The target is a CARD domain-containing protein from Protacanthopterygii.

Target sequence: IHHLLGQKNNRVEFVDRHRSALIQTVTMVMPIADDLLQRGMMQGEKYAIIHAARTSQDQMRELYKILNNGEVKSAFYKILQDKERFLVQDLGGSIHTGARAHTHTPSNAE

Starting minibinder sequence: QLSGEEIFRLIRILYRKLQRYVENGEYDEENIDQIIDRIKDYIEELQKRGDISRKVRRALTKLIKSFKKLLKKIRALR

Predicted starting complex, target first:
């Protein structure tokens, strides 16, 4: 349980820390917005505003307005891991290799 | 105001995204053009700066060469 809470906090911190970089580097915003809408985490009105924005940067700025709590931010992070895996990795957020490789210190019992 | 190092990091991230779209055939012309234009704008900004390190300038030169090759590949796909 404590490990799961630490992972959620880690995800939330990533989303907050990298807002500017993600705005500038995420270009296919609508697949992310689709997933958030499907999860019930985005209102149709906000989805329409995001869809109508002229640039990916403006789409991301509008998307960030709905990232207003830890659960939505954590979901957004997981969607990024799925759809923008290398971007997440480049920003230093990747932890997937720890689940498949034993290069972590022995103190991590996963 | 982003530092020169931060701008260069963004260029590298955008360049890798461009590579992936080309390599995987995940191609949307409008999206690809947005990435290309953003890379060009950041490169131009770095080249105008007098305050970037020699390390960043050398890395940028190498990236520009690779970027030009990638642009030729993209034009051939269109």
């Amino acid at each position: 349980i404590h490990h799961l809470l630490g992972q959620k906090n880690n995800r939330v911190e990533f989303v907050d820390r990298h807002r500017s970089a993600l705005i500038q580097t995420v270009t296919m915003v609508m697949p992310i917005a689709d997933d958030l809408l499907q999860r019930g985490m985005m209102q149709g009105e906000k989805y329409a505003i995001i869809h109508a924005a002229r640039t990916s940067q403006d789409q991301m700025r509008e998307l960030y307005k709905i990232l207003n709590n830890g659960e939505v931010k954590s979901a957004f992070y997981k969607i990024l891991q799925d759809k923008e895996r290398f971007l997440v990795q480049d920003l230093g957020g990747s932890i997937h290799t720890g689940a498949r490789a034993h290069t972590h210190t022995p103190s991590n019992a996963e | 105001q982003l530092s020169g190092e931060e701008i260069f990091r963004l260029i590298r991230i955008l360049y890798r995204k461009l590579q992936r779209y080309v390599e995987n055939g995940e191609y949307d012309e409008e999206n690809i053009d947005q990435i290309i234009d953003r890379i060009k704008d950041y490169i131009e900004e770095l080249q105008k700066r007098g305050d970037i390190s020699r390390k960043v300038r050398r890395a940028l030169t190498k990236l520009i060469k690779s970027f030009k090759k990638l642009l030729k590949k993209i034009r051939a796909l269109r």

All structures and changes in binding described here are computed predictions, not measurements.

Round 1. The starting design is the first baseline. Its Ile13 rests against the target's Thr25, Leu87 and Asp90, its Arg16 forms a salt bridge with that aspartate, and its Gln34 hydrogen-bonds to the backbone of target Ser56. Would I13V, R16M and Q34R hurt how this binder sticks to the target?

Prediction: Yes, they are predicted to hurt, and the baseline stays. Val13 keeps the same partners, Met16 touches target Asp90 without pairing charges, and Arg34 bonds to the backbone of target Thr27 instead. The lost salt bridge is a plausible cause, though no replacement is tested alone.

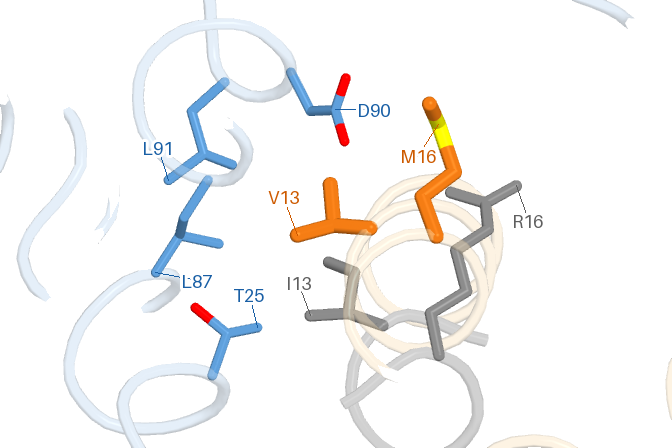
I13V and R16M near target Thr25, Leu87 and Asp90, with old side chains gray, new ones orange and target residues blue. Each close-up shows one of several predicted models, with close polar atoms joined by dashes; some don't hold up in repeat predictions, and the text doesn't count them.

Round 2. Binder Asn31 lies against target Thr27 and hydrogen-bonds to it, while binder Asp37 has no lasting contact. With N31Q and D37N, is binding tightened or loosened?

Prediction: Seemingly neither, so the baseline is unchanged. Gln31 still lies against target Thr27 and now bonds to its backbone, which suggests that the longer amide does much the same job.

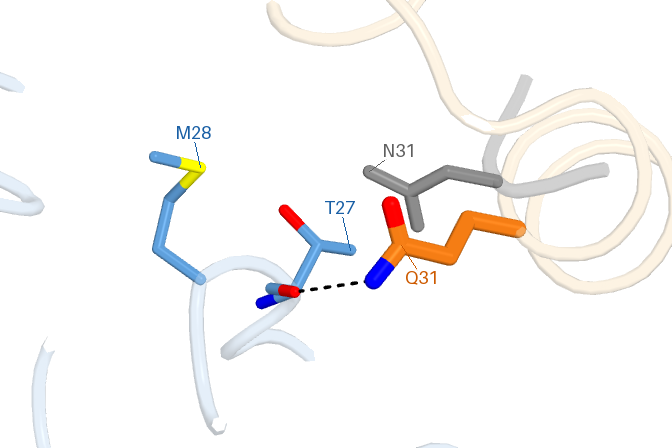
N31Q beside target Thr27 and Met28.

Round 3. Binder Ile13 sits among target Thr25, Leu87 and Asp90, and binder Asn31 bonds to target Thr27. Would you expect I13A and N31Q to help the binder engage the target?

Prediction: No, they should hinder engagement severely, and neither is kept. The binder cannot be placed reliably on the target. Since N31Q is tolerated in round 2, suspicion falls on Ala13, probably too small to cover the surface that isoleucine buries.

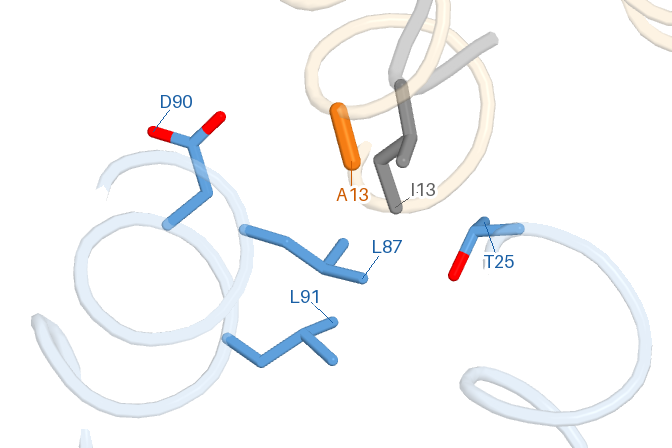
I13A among target Thr25, Leu87, Asp90 and Leu91.

Round 4. Imagine a binder that differs from the baseline only by I13N, Y21I and N31T. These alter the same Ile13 and Asn31, along with Tyr21, which has no steady partner on the target. How would its affinity compare?

Prediction: Its computed affinity is far lower, and the baseline stands. No dependable bound arrangement emerges. A polar asparagine may be a poor substitute for isoleucine beside target Leu87, but the other replacements could contribute.

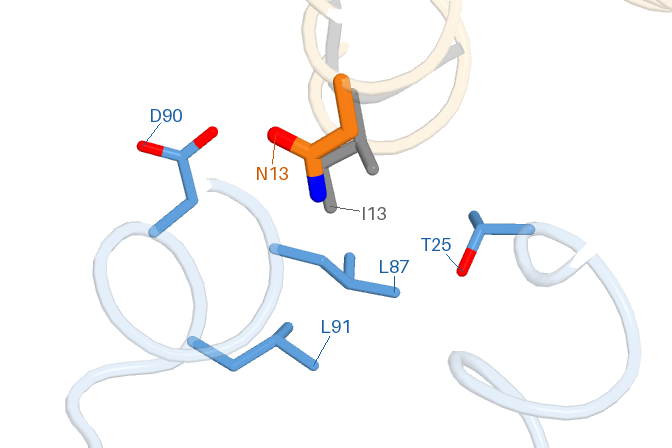
I13N with target Thr25, Leu87, Asp90 and Leu91.

Round 5. Binder Arg9 hydrogen-bonds to the backbone of target Asp90 and Leu91 and leans on that leucine. Binder Leu10 touches target Ala21, while binder Arg12 makes no regular contact. Would R9F, L10F and R12N hurt how the binder sticks?

Prediction: No, they should actually help, and all three enter the baseline. The binder shifts on the target. Phe9 rests on target Leu91 without the hydrogen bonds, and Phe10 spreads across target Ala21, Gln24 and Thr25. Broader burial under aromatic rings may explain the gain, which belongs to the set as a whole.

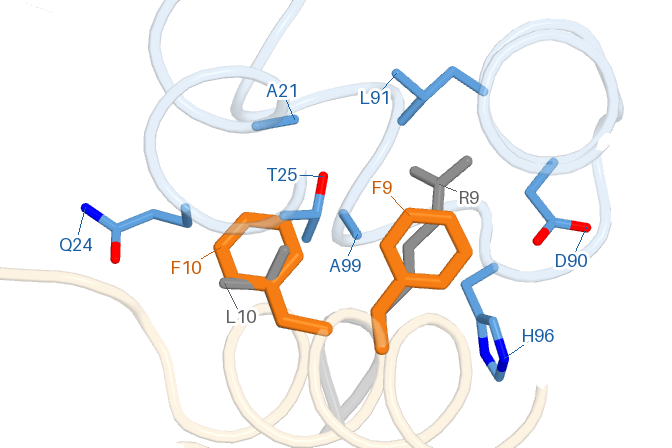
L10F and R9F near target Ala21, Gln24, Thr25 and Leu91.

Round 6. Binder Glu6 has no stable contact, and Glu26, in the loop after the binder's first helix, only grazes target Phe86. Do E6A and E26Y tighten or loosen binding?

Prediction: Neither, by the look of the model, and they are not carried forward. Neither new side chain settles against the target, so there is probably little to gain or lose.

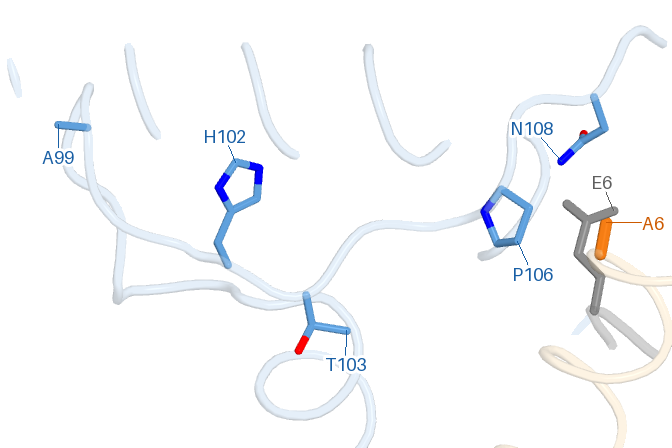
E6A near target Ala99, His102 and Pro106.

Round 7. Tyr21, on the binder's first helix, makes no consistent contact with the target. Would you expect Y21R to help engagement?

Prediction: No, it is expected to hinder engagement, so tyrosine stays. Arg21 finds no partner either, and binder Ile13 loses touch with target Leu87. The effect may be indirect, as contacts at position 21 do not explain it.

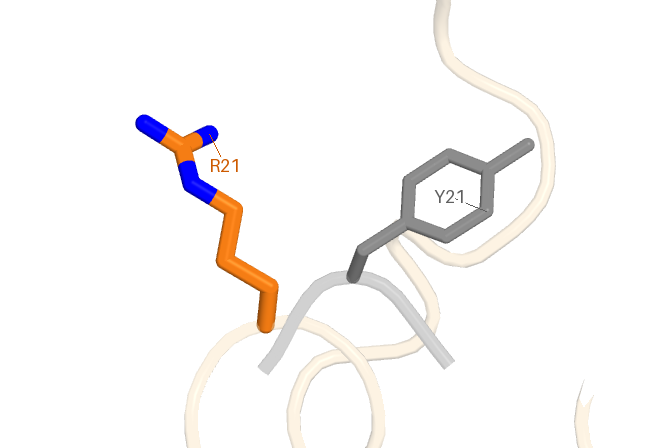
Y21R, with no target residue close enough to be drawn.

Round 8. Arg38, on the binder's second helix, hydrogen-bonds to target Ser56 and the backbone of target Gln24, and lies along target Gln57. Binder Glu6 remains unengaged. How would the affinity of a version with E6S and R38E compare?

Prediction: Its modelled affinity is far below the baseline's, and it is dropped. Glu38 bonds only to target Gln57, and Ser6 has no steady contact. Position 38 is the likelier cause: glutamate is shorter than arginine and cannot donate a hydrogen bond to a backbone carbonyl.

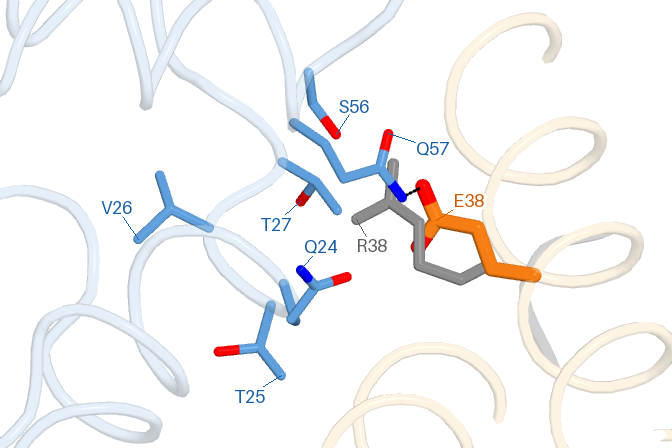
R38E facing target Gln24, Ser56 and Gln57.

Round 9. Binder Phe10 covers target Ala21, Gln24 and Thr25, while binder Arg38 spans target Gln24, Ser56 and Gln57. Would F10L and R38H, with E6S at the unengaged Glu6, hurt binding?

Prediction: Yes, they are predicted to hurt badly, and the baseline holds. Leu10 reaches only target Ala21. His38 bonds to target Gln24 and touches target Gln57 but misses target Ser56, and binder Ser6 stays idle. Reduced reach at positions 10 and 38 may share the blame.

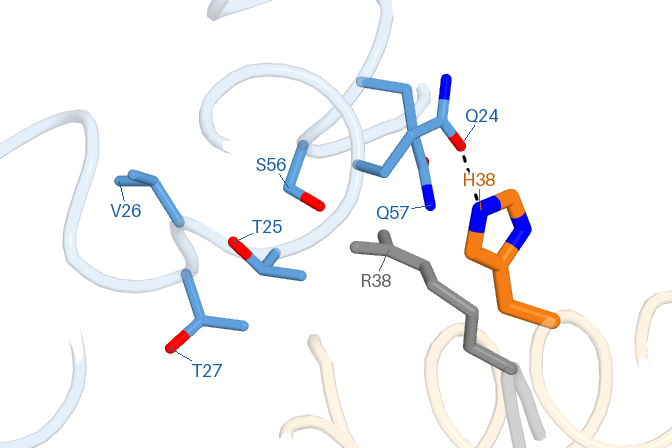
R38H beside target Gln24, Ser56 and Gln57.

Round 10. Binder Leu14 brushes target Thr25 and Thr27, binder Arg16 pairs with target Asp90, and binder Gln34 just reaches target Ser56. With L14A, R16E and Q34R, is binding tightened or loosened?

Prediction: Loosened, according to the model, so none is kept. Ala14 loses contact, Glu16 hardly meets target Asp90, and Arg34 engages target Thr27 and Met28. The binder shifts, making new contacts through its Lys17, Arg20 and Tyr21 but losing some through its Phe9, Ile13 and Ile35. Putting like charges in place of a salt bridge probably contributes.

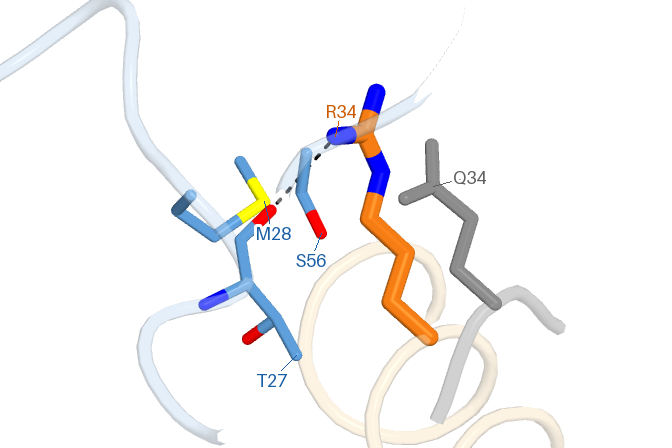
Q34R near target Thr27, Met28 and Ser56.

Round 11. The ring of binder Phe10 lies over Ala21, Gln24 and Thr25 on a target helix. Would you expect F10E to help the binder engage?

Prediction: No, it should hinder engagement greatly, and phenylalanine stays. The model finds no convincing placement for the binder. This lone replacement shows that position 10 matters, presumably because glutamate gives up the ring's broad surface and brings a charge that is costly to bury.

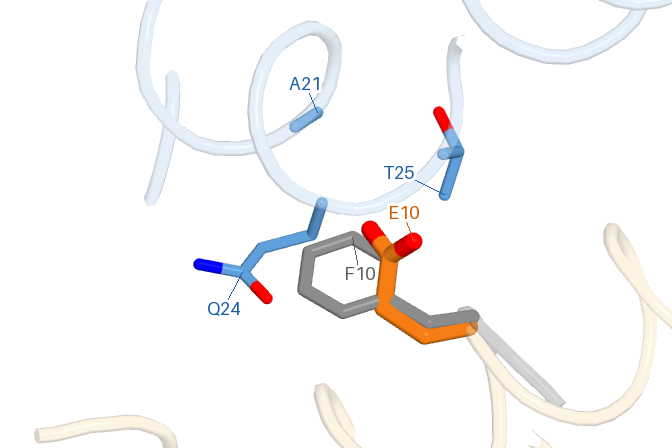
F10E against target Ala21, Gln24 and Thr25.

Round 12. Asn24, near the end of the binder's first helix, has no persistent target contact. Imagine a version differing only by N24A. How would its affinity compare?

Prediction: Its predicted affinity is far higher, and it becomes the baseline. Binder Ala24 and Tyr21 both settle against target Phe86. Binder Arg20 gains a hydrogen bond to target Gln89 and binder Phe10 reaches target Thr105, while binder Phe9 and Ile13 leave target Leu91 and Leu87, respectively. Alanine is small, nonpolar and favorable in helices, so it may let this end of the helix close around the target's ring.

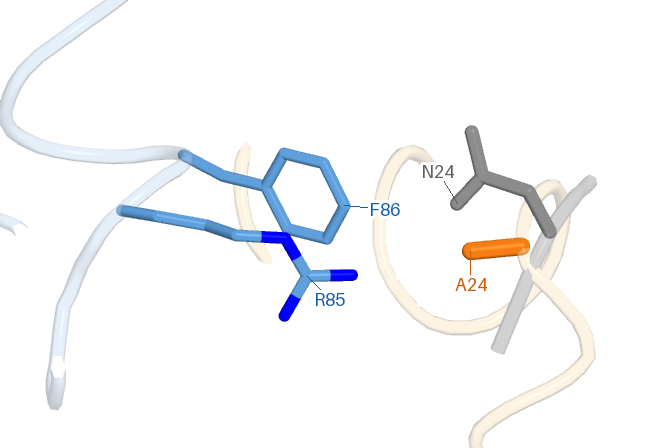
N24A beside target Arg85 and Phe86.

Round 13. Binder Arg20 rests on target Phe86, hydrogen-bonds to target Gln89 and forms a salt bridge with target Asp90. Binder Gln1 has no fixed partner. Would Q1M and R20W hurt how the binder sticks?

Prediction: No, no real effect is expected, and the baseline remains. Trp20 lies against target Arg85 and Phe86, and binder Met1 stays free. The binder's Arg16 and Lys17 now meet that phenylalanine as its Tyr21 and Ala24 let go, so gains and losses may cancel.

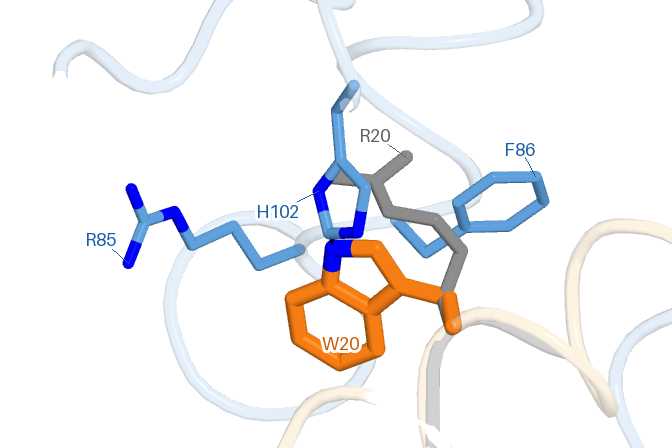
R20W near target Arg85, Phe86 and His102.

Round 14. Binder Arg20 still contacts target Phe86, Gln89 and Asp90, and binder Gln34 skims target Thr27 and Met28. With R20A and Q34A, is binding tightened or loosened?

Prediction: Tightened, by the look of the model, and both join the baseline. Ala20 keeps the contact with target Phe86 but not the polar bonds, and Ala34 skims the same residues as before. The contacts alone do not explain the gain. Possibly the alanines steady their helices and spare the cost of immobilizing long side chains.

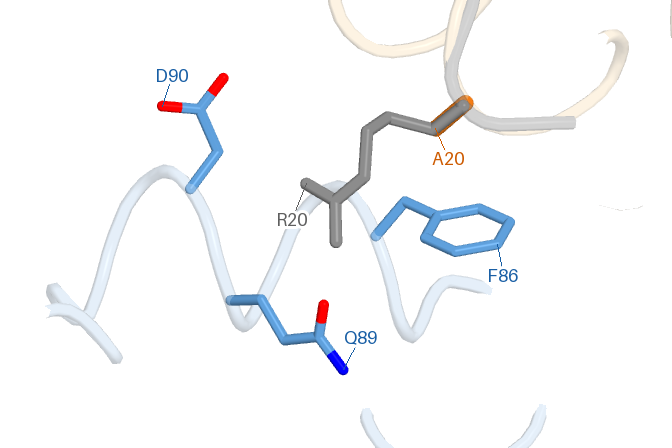
R20A with target Phe86, Gln89 and Asp90.

Round 15. Binder Phe9 now touches target Pro106, binder Ile13 sits on target Thr25, and binder Glu26 forms a salt bridge with target Arg85. Would you expect F9Y, I13Y and E26L to help engagement?

Prediction: No, they are expected to hinder it severely and are discarded. The modelled complex is too uncertain to read contacts from. Tyrosine may be too bulky at position 13, and leucine cannot form the salt bridge, but the three effects cannot be separated.

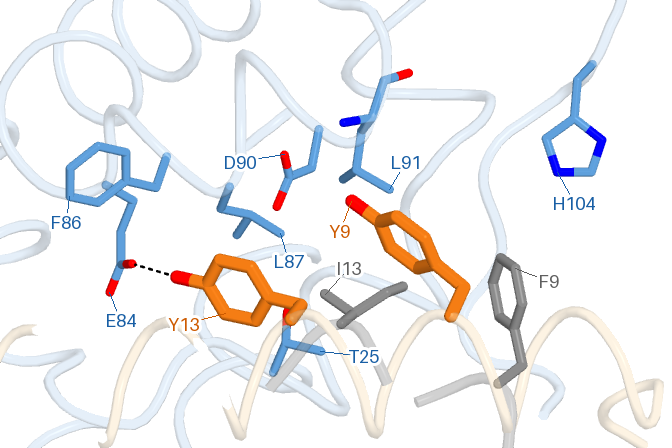
I13Y and F9Y near target Thr25, Leu87, Leu91 and His104.

Round 16. Binder Ile13 rests on target Thr25, while Lys55, on the binder's third helix, has no lasting contact. How would the affinity of a version with only I13Q and K55H compare?

Prediction: Its computed affinity is far lower, leaving the baseline in place. Gln13 trades the contact with target Thr25 for a hydrogen bond to target Asp90, and His55 stays unengaged. Binder Arg16 and Tyr21 gain contacts, but binder Lys17 loses its hydrogen bond to target Thr27. The new polar bond seems a poor exchange for isoleucine's nonpolar fit.

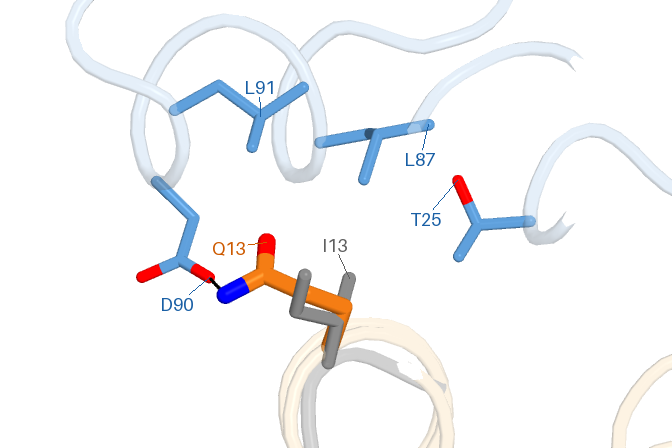
I13Q among target Thr25, Leu87 and Asp90.

Round 17. Binder Arg16 pairs with target Asp90, binder Tyr42 hydrogen-bonds to target Gln24, and binder Glu5 has no regular partner. Would E5I, R16K and Y42Q hurt binding?

Prediction: No, little effect is predicted, and the baseline is retained. Lys16 preserves the salt bridge and Ile5 stays free. Gln42 loses the hydrogen bond and only brushes target Gln57. This suggests that either positive side chain serves at position 16 and that the tyrosine's bond is dispensable.

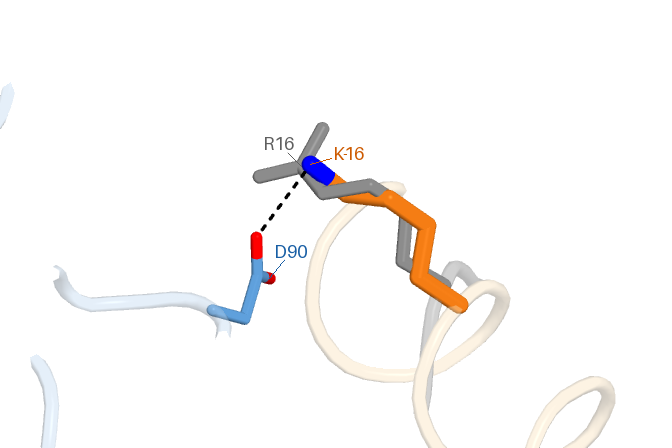
R16K beside target Asp90.

Round 18. Binder Glu30 lies against target Met28, and binder Glu5 still lacks a partner. With E5D and E30K, is binding tightened or loosened?

Prediction: Seemingly neither, and the replacements are not adopted. Lys30 also lies against target Met28, and Asp5 makes no steady contact. Reversing the charge at position 30 probably matters little because either side chain offers methionine a stretch of hydrocarbon.

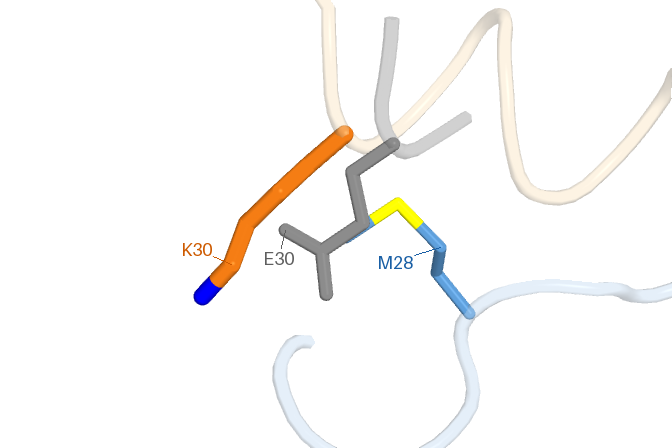
E30K beside target Met28.

The best design overall is the baseline from round 14, which carries R9F, L10F, R12N, R20A, N24A and Q34A. It is predicted to bind far better than the starting design, with a confidently modelled interface.

Final sequence: QLSGEEIFFFINILYRKLQAYVEAGEYDEENIDAIIDRIKDYIEELQKRGDISRKVRRALTKLIKSFKKLLKKIRALR

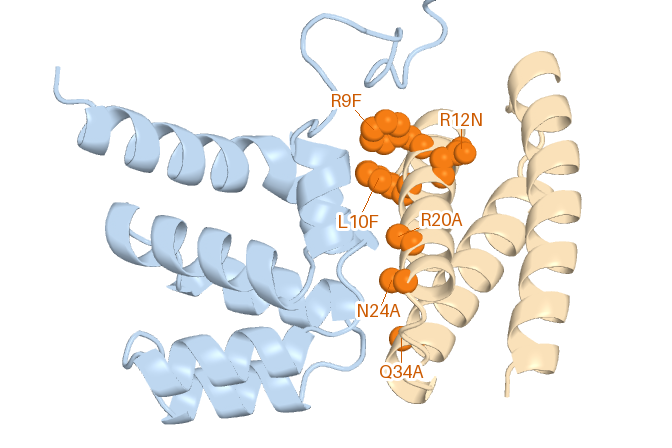
The whole final complex, with the target pale blue, the binder pale orange and side chains that differ from the start as orange spheres.

Against this target, the predictions favor a first helix with closely fitting nonpolar side chains. Binder position 10 does best with phenylalanine across target Ala21, Gln24 and Thr25, and position 13 with isoleucine on target Thr25. Around target Phe86, they favor alanines at binder positions 20 and 24 alongside Tyr21. N24A is the only gain traced to a single replacement, whereas Phe9, Asn12, Ala20 and Ala34 have support only as members of a set.

Polar contacts surround this core. The predictions favor arginine or lysine at binder position 16, opposite target Asp90, and arginine at position 38, reaching target Ser56 and the backbone of target Gln24. Binder Lys17 links target Thr25, Thr27 and Glu84, though no round replaces it. Binder positions 5, 6, 30 and 42 appear tolerant of the replacements tried.

The predictions argue against an acid at binder position 10, a shorter side chain at 38, loss of the positive charge at 16 and arginine at 21. Every variant with a smaller, polar or aromatic residue at 13 also fares worse, although each carries other replacements. Extra polar bonds are not reliably rewarded: two of the predicted improvements give up an arginine's hydrogen bonds while keeping nonpolar contact.